Mutating a minibinder against a Thermococcus protein

The target is the Nitrosopumilus output domain-containing protein from Thermococcus, or possibly one domain of it.

Target sequence: MSSAEDIVVRAVTYAVEKANPTLKNLLEFHLKTTTGKGYELAYEDPKMFKEAVSKLFGEYSGRLLEMLIISYFKEKVGLKENIEDLEDLVEYVKKIYGE

Starting binder: NNDGIFNDDEIEVVAYVFIIKALKILLKARKELKNSGDEELKEYVEENLRLLGKFAEIVKSPEFKKKLERSSKRLGPDVKEFEEKIEKVFKGLN

The two are predicted to dock like this:
Amino acid sequence: MSSAEDIVVRAVTYAVEKANPTLKNLLEFHLKTTTGKGYELAYEDPKMFKEAVSKLFGEYSGRLLEMLIISYFKEKVGLKENIEDLEDLVEYVKKIYGE
Amino acid sequence: NNDGIFNDDEIEVVAYVFIIKALKILLKARKELKNSGDEELKEYVEENLRLLGKFAEIVKSPEFKKKLERSSKRLGPDVKEFEEKIEKVFKGLN
Repeated sequence: MSSAEDIVVRAVTYAVEKANPTLKNLLEFHLKTTTGKGYELAYEDPKMFKEAVSKLFGEYSGRLLEMLIISYFKEKVGLKENIEDLEDLVEYVKKIYGE
Repeated sequence: NNDGIFNDDEIEVVAYVFIIKALKILLKARKELKNSGDEELKEYVEENLRLLGKFAEIVKSPEFKKKLERSSKRLGPDVKEFEEKIEKVFKGLN
């Protein structure tokens, strides 16, 4: 797992687990059964990750989760730059922490 | 509160919105699995209903209702609809 991938996956799993550890397990089960991947999907294909989350919880709640993930990432790193969506978060992390 | 970072109250509200949505999904799954022979999946659904059902009791409290009201402008319509649907979810749990 690259540093960039690890950072993104930790931001996602921290956000979901902070909400509730059982939600973390439920979402992981859903991701694996519908896409064949776990939380690494958020790094590998953030658009597909967002679609899978929205299929489970609906589009509006999928957006709420996305905003929560971005919020935790920004808080953890002290980021002031505007990150609007998960795709931008992944690209930012690749630029700063990637190979 | 314009920094794009959720405060502790907003985080809690979002968490319980997801818990209620997960409970609705699990209640539907339990109904659909009633005659299924997949006992492992049935057990998974029942255990998660039990665990998430315990967390959902907090949404009945006056303290949570105030947090929900304060958060509704920023978190949007899904949060507002949450109040109307809490009672139906708890009926399904019981």

All structures and binding outcomes here are computer predictions, not measurements.

Trial 1. What does Y44S+F55L do to the starting binder? Result: computed binding goes down. Both mutations remove aromatic rings from helix 2, which may cost hydrophobic surface. Neither design can be placed reliably on the target, however, so contacts cannot explain the drop. The start remains the current lead.

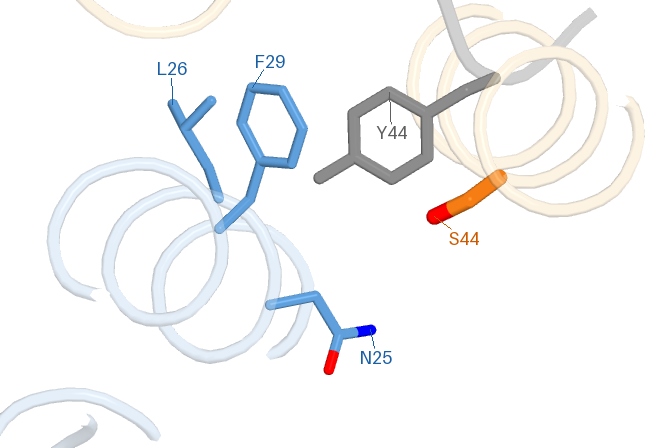
Binder mutation Y44S with target Asn25, Leu26 and Phe29, showing the old side chain in gray, the new in orange and target residues in blue. In every panel, a dashed line is a polar contact in that particular model; the discussion ignores those that don't recur across predictions.

Trial 2. How does A15R+F18I in helix 1 fare? Result: predicted binding is about the same, so the start stays. The binder acquires a long, positive side chain at 15 and trades a ring for a branched aliphatic group at 18, but its placement remains uncertain.

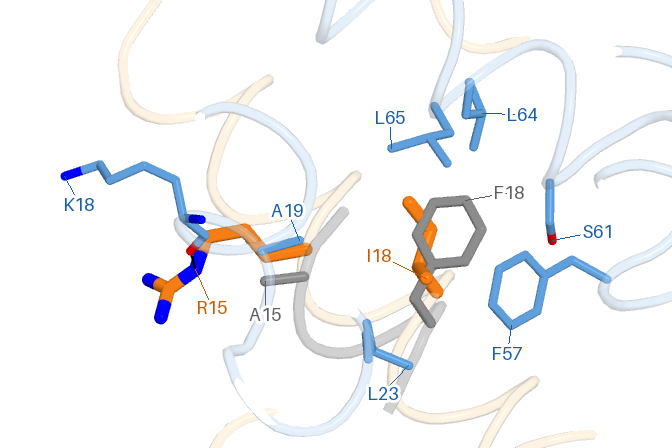
A15R+F18I, with target residues including Ala19, Phe57 and Leu65.

Trial 3. What about F6I+Y44H? Result: this is expected to be a weaker binder than the start. A loop position loses its ring, and helix 2 receives a smaller, more polar one. Without a dependable pose, the cause is unclear.

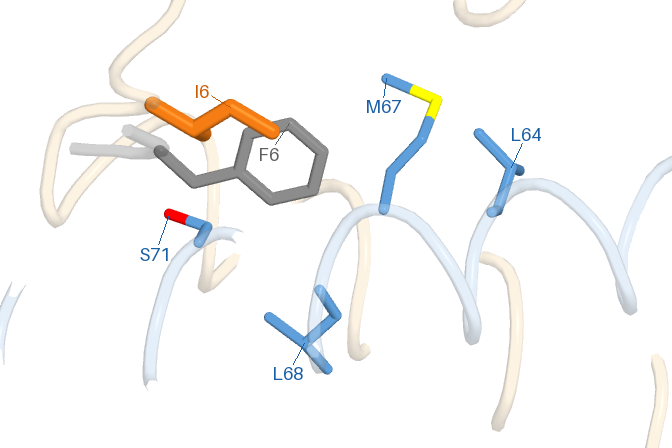
F6I beside target Leu64, Met67, Leu68 and Ser71.

Trial 4. What follows from G4P+I11L? Result: a predicted loss against the start. Proline restricts the binder's loop, while leucine moves a side-chain branch in helix 1. There is still no trustworthy interface to interpret.

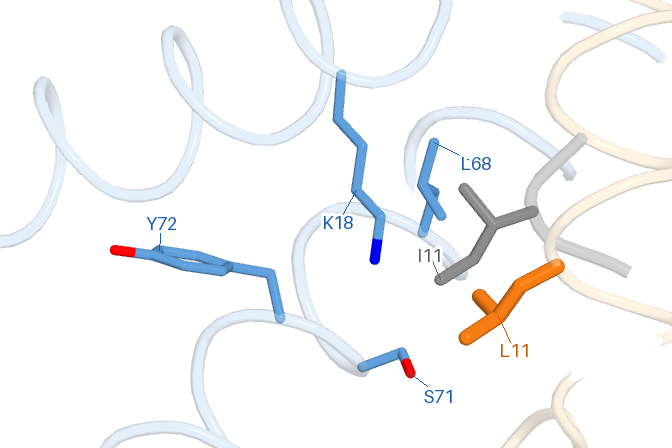
I11L with target Lys18, Leu68, Ser71 and Tyr72.

Trial 5. How does G4S alone compare? Result: it is computed to be unfavorable, and the start is retained. Both replacements of binder Gly4 accompany losses, so the loop may need glycine's flexibility, though the unresolved pose leaves this a guess.

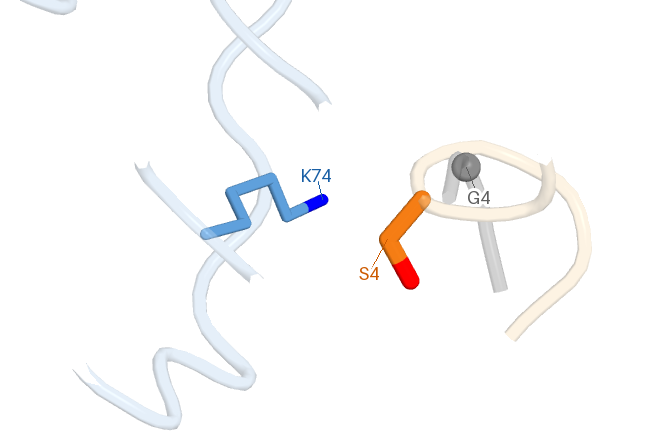
G4S shown with target Lys74.

Trial 6. What happens with F18L in helix 1? Result: a large predicted gain, making this the current lead. The binder now has a defined pose, with its Leu18 nestled against target Phe57, Ser61 and Leu65. Leucine plausibly fits this mostly hydrophobic patch better than a rigid ring. Shape may matter as well as size, since isoleucine brings no gain in trial 2, albeit alongside A15R.

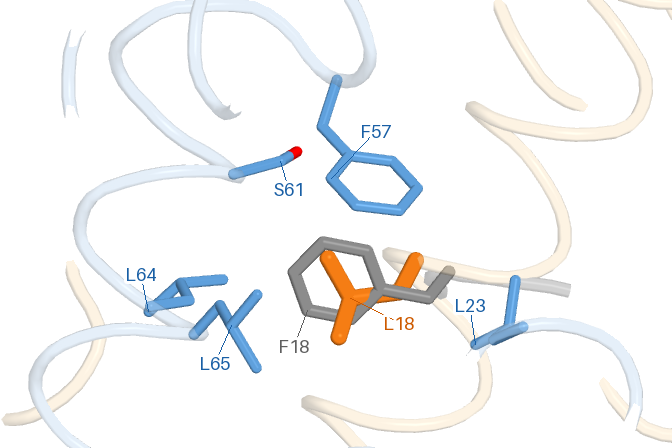
F18L among target residues including Phe57, Ser61 and Leu65.

Trial 7. With F18L carried forward, what does I5Y do? Result: computed binding falls sharply. In the binder's loop, Ile5 rests against target Lys74 and Glu75, whereas Tyr5 only grazes target Ser71 and Lys74. Binder Asp3 and Phe6 lose their backbone hydrogen bonds to the target, suggesting that the bulky ring displaces the loop. New contacts from binder Gly4, Ile11 and Lys21 apparently fail to compensate.

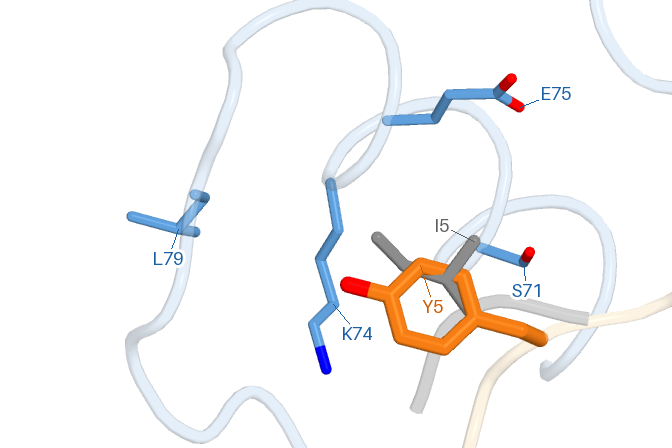
I5Y with target Ser71, Lys74, Glu75 and Leu79.

Trial 8. How do the loop mutations I5Q+P77L compare? Result: they are predicted to destabilize the complex. Binder Gln5 merely brushes the target patch where isoleucine sits snugly, and Leu77 gives up proline's contact with target Tyr60. Binder Phe6 and Val14 also lose some packing. Either mutation could be responsible, and neither is kept.

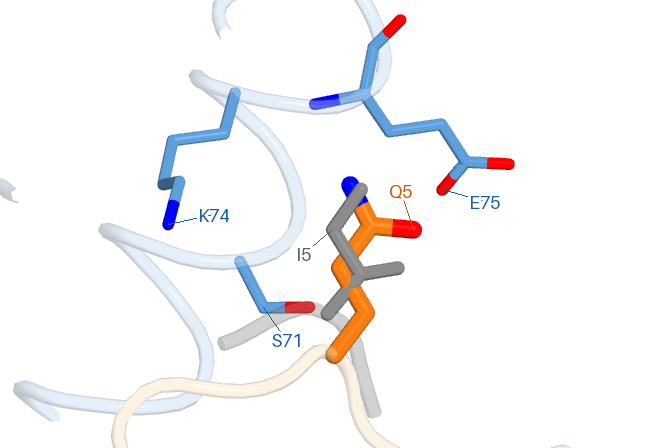
I5Q beside target Ser71, Lys74 and Glu75.

Trial 9. What does F6I alone do to the current lead? Result: a predicted loss. Like phenylalanine, isoleucine in this loop touches target Met67, Leu68 and Ser71 and keeps the backbone hydrogen bond to that serine. Yet binder Leu52, Leu75 and Pro77 lose packing elsewhere, so the ring may help set the whole binder's orientation.

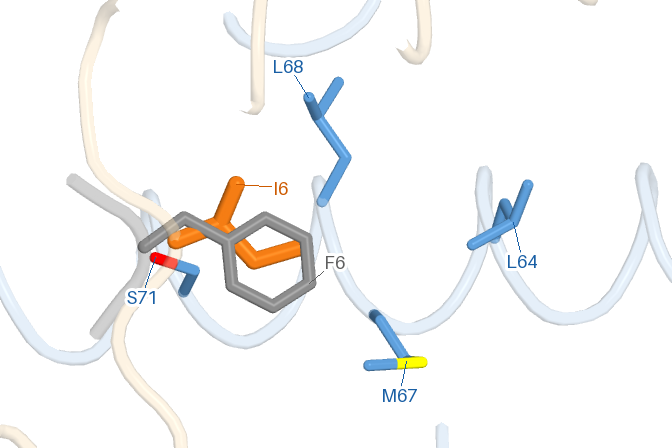
F6I with target Leu64, Met67, Leu68 and Ser71.

Trial 10. What is the effect of V14I in helix 1? Result: the design is expected to be a much weaker binder. Valine lies against target Leu64 and Leu68, while isoleucine only skims the latter. The binder's loop contacts also shift, much as in trial 7. The site seems too tight for even one extra carbon.

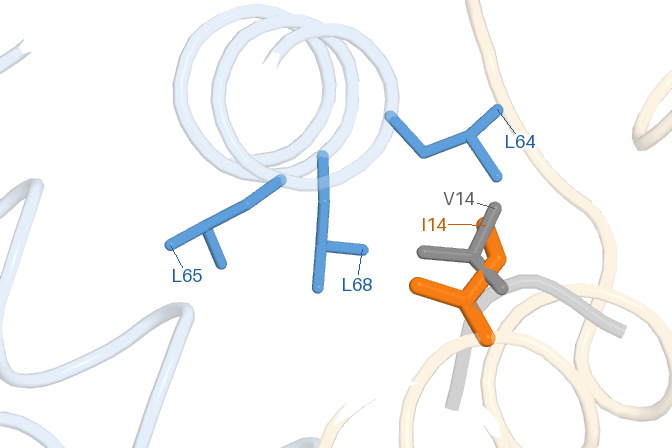
V14I with target Leu64, Leu65 and Leu68.

Trial 11. What comes of I11K+K21D, both in helix 1? Result: computed binding goes up substantially, and the pair joins F18L in the current lead. Binder Lys11 keeps isoleucine's contact with target Leu68, adds packing against Tyr72 and forms a salt bridge with Glu75. Its long carbon stem and charged tip appear to suit that mixed surface. Binder Asp21 still touches target Phe57 and hydrogen-bonds to Ser61, where lysine only packs. Neither mutation is tested alone, so the credit cannot be divided.

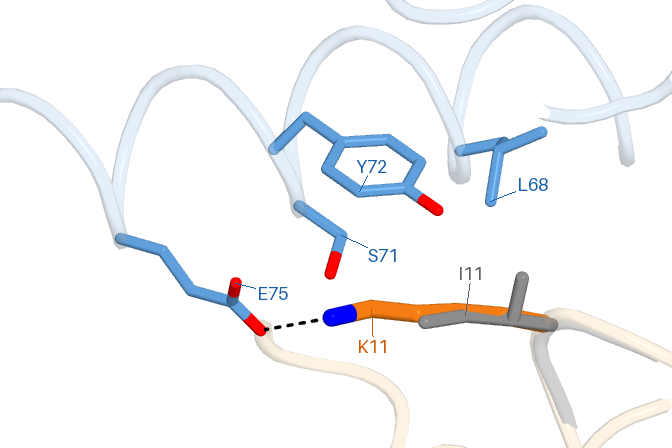
I11K among target Leu68, Ser71, Tyr72 and Glu75.

Trial 12. How does L75F in helix 3 fare? Result: predicted binding holds about level, and the current lead stays. Either residue contacts target Leu64 and makes a backbone hydrogen bond to target Tyr60, so the ring seems to add little.

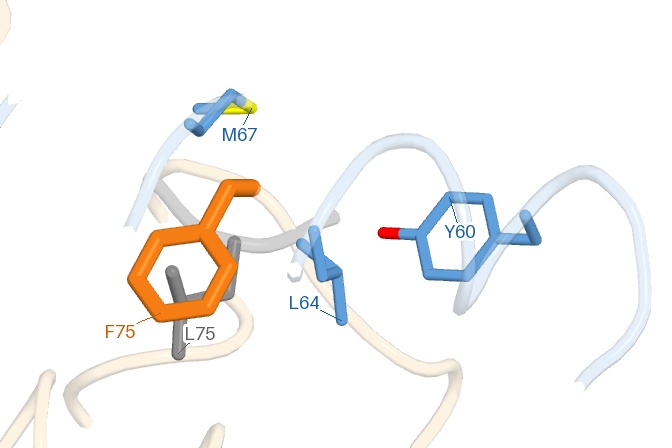
L75F beside target Tyr60, Leu64 and Met67.

Trial 13. What about I25F+F55Q? Result: the pair is predicted to stabilize the complex and is carried forward. In helix 1, binder Phe25 extends isoleucine's contact with target Leu56 to Lys55. In helix 2, binder Gln55 hydrogen-bonds to target Asn20, a polar residue that phenylalanine hardly reaches. Binder Ala22 also settles against target Phe57. Broader packing, better polar matching or both could explain the gain.

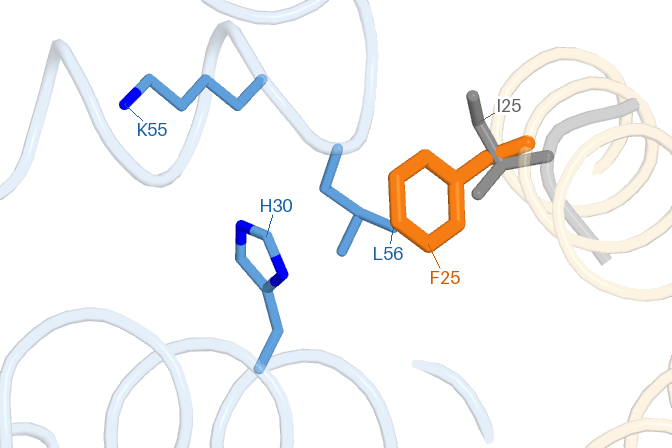
I25F with target His30, Lys55 and Leu56.

Trial 14. What does I5A+Y44L change? Result: computed binding scarcely moves, and the pair is not kept. The binder's loop swaps packing against target Lys74 and Glu75 for a faint touch on Ser71. In helix 2, binder Leu44 keeps tyrosine's contact with target Phe29 but loses Leu26. The contacts do not explain why this costs so little.

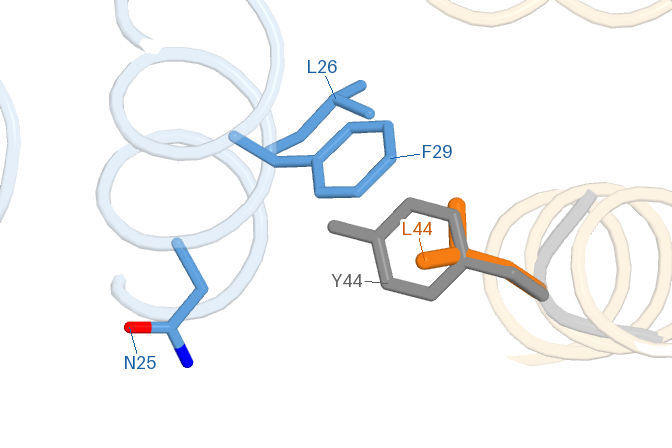
Y44L beside target Asn25, Leu26 and Phe29.

Trial 15. How does V17S+L75I compare? Result: no clear predicted gain or loss, so the current lead stands. Binder position 17, in helix 1, exchanges packing against target Leu64 for a hydrogen bond to Ser61. In helix 3, binder Ile75 loses the backbone bond to target Tyr60 and sits only loosely against Leu64, while binder Phe25 picks up target His30. These changes may cancel out.

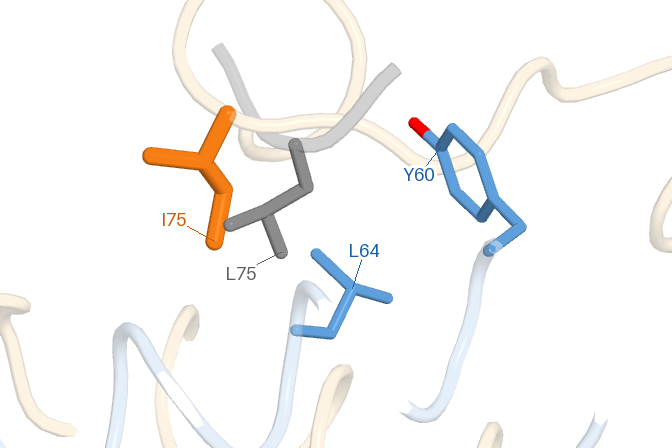
L75I with target Tyr60 and Leu64.

Trial 16. What happens with L18Y+N48E? Result: it is computed to be highly unfavorable, and the binder no longer has a reliable pose. In the current lead, Leu18 sits against target Phe57, Ser61 and Leu65, while binder Asn48 in helix 2 only grazes target Thr22 and Leu26. Crowding by a ring at 18 would agree with trial 6, though the new charge at 48 may contribute.

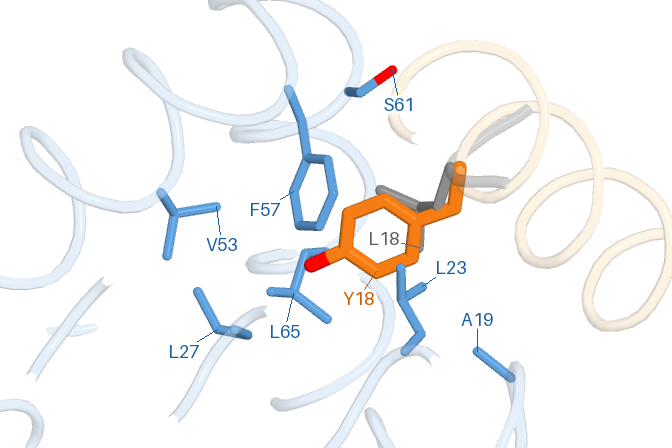
L18Y among target residues including Leu23, Phe57, Ser61 and Leu65.

The best design overall comes from trial 13. It carries I11K+F18L+K21D+I25F+F55Q and is expected to be a far stronger binder than the start.

Final binder: NNDGIFNDDEKEVVAYVLIIDALKFLLKARKELKNSGDEELKEYVEENLRLLGKQAEIVKSPEFKKKLERSSKRLGPDVKEFEEKIEKVFKGLN

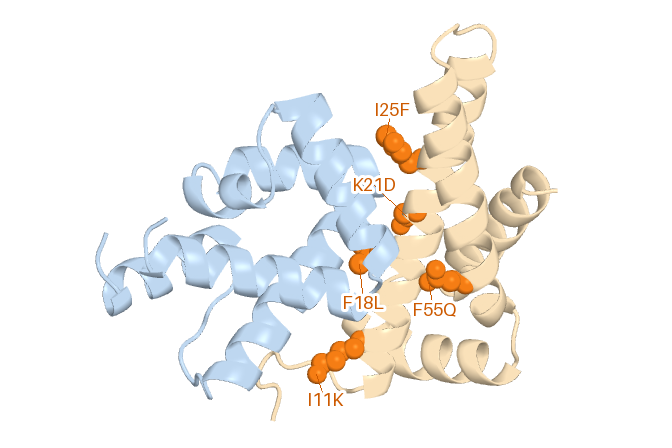
The final complex, with the target pale blue, the binder pale orange and side chains that differ from the start as orange spheres.

The predictions favor a binder whose helix 1 fits closely along target Phe57, Leu64, Leu65 and Leu68. The clearest preferences, each isolated by a single mutation, are leucine at binder position 18, valine at 14 and phenylalanine at 6 in the adjoining loop.

Around that hydrophobic center, paired mutations favor binder Lys11 for target Glu75, binder Asp21 for target Ser61, binder Phe25 for target Lys55 and Leu56, and binder Gln55 for target Asn20. Binder positions 17, 44 and 75 appear to tolerate some substitutions.

The predictions argue against aromatic rings at binder positions 18 and 5, extra bulk at 14, losing the ring at 6 and, more tentatively, replacing Gly4. In these models, the target wants precisely sized hydrophobic side chains at the center, with matching charges and hydrogen-bond partners around them.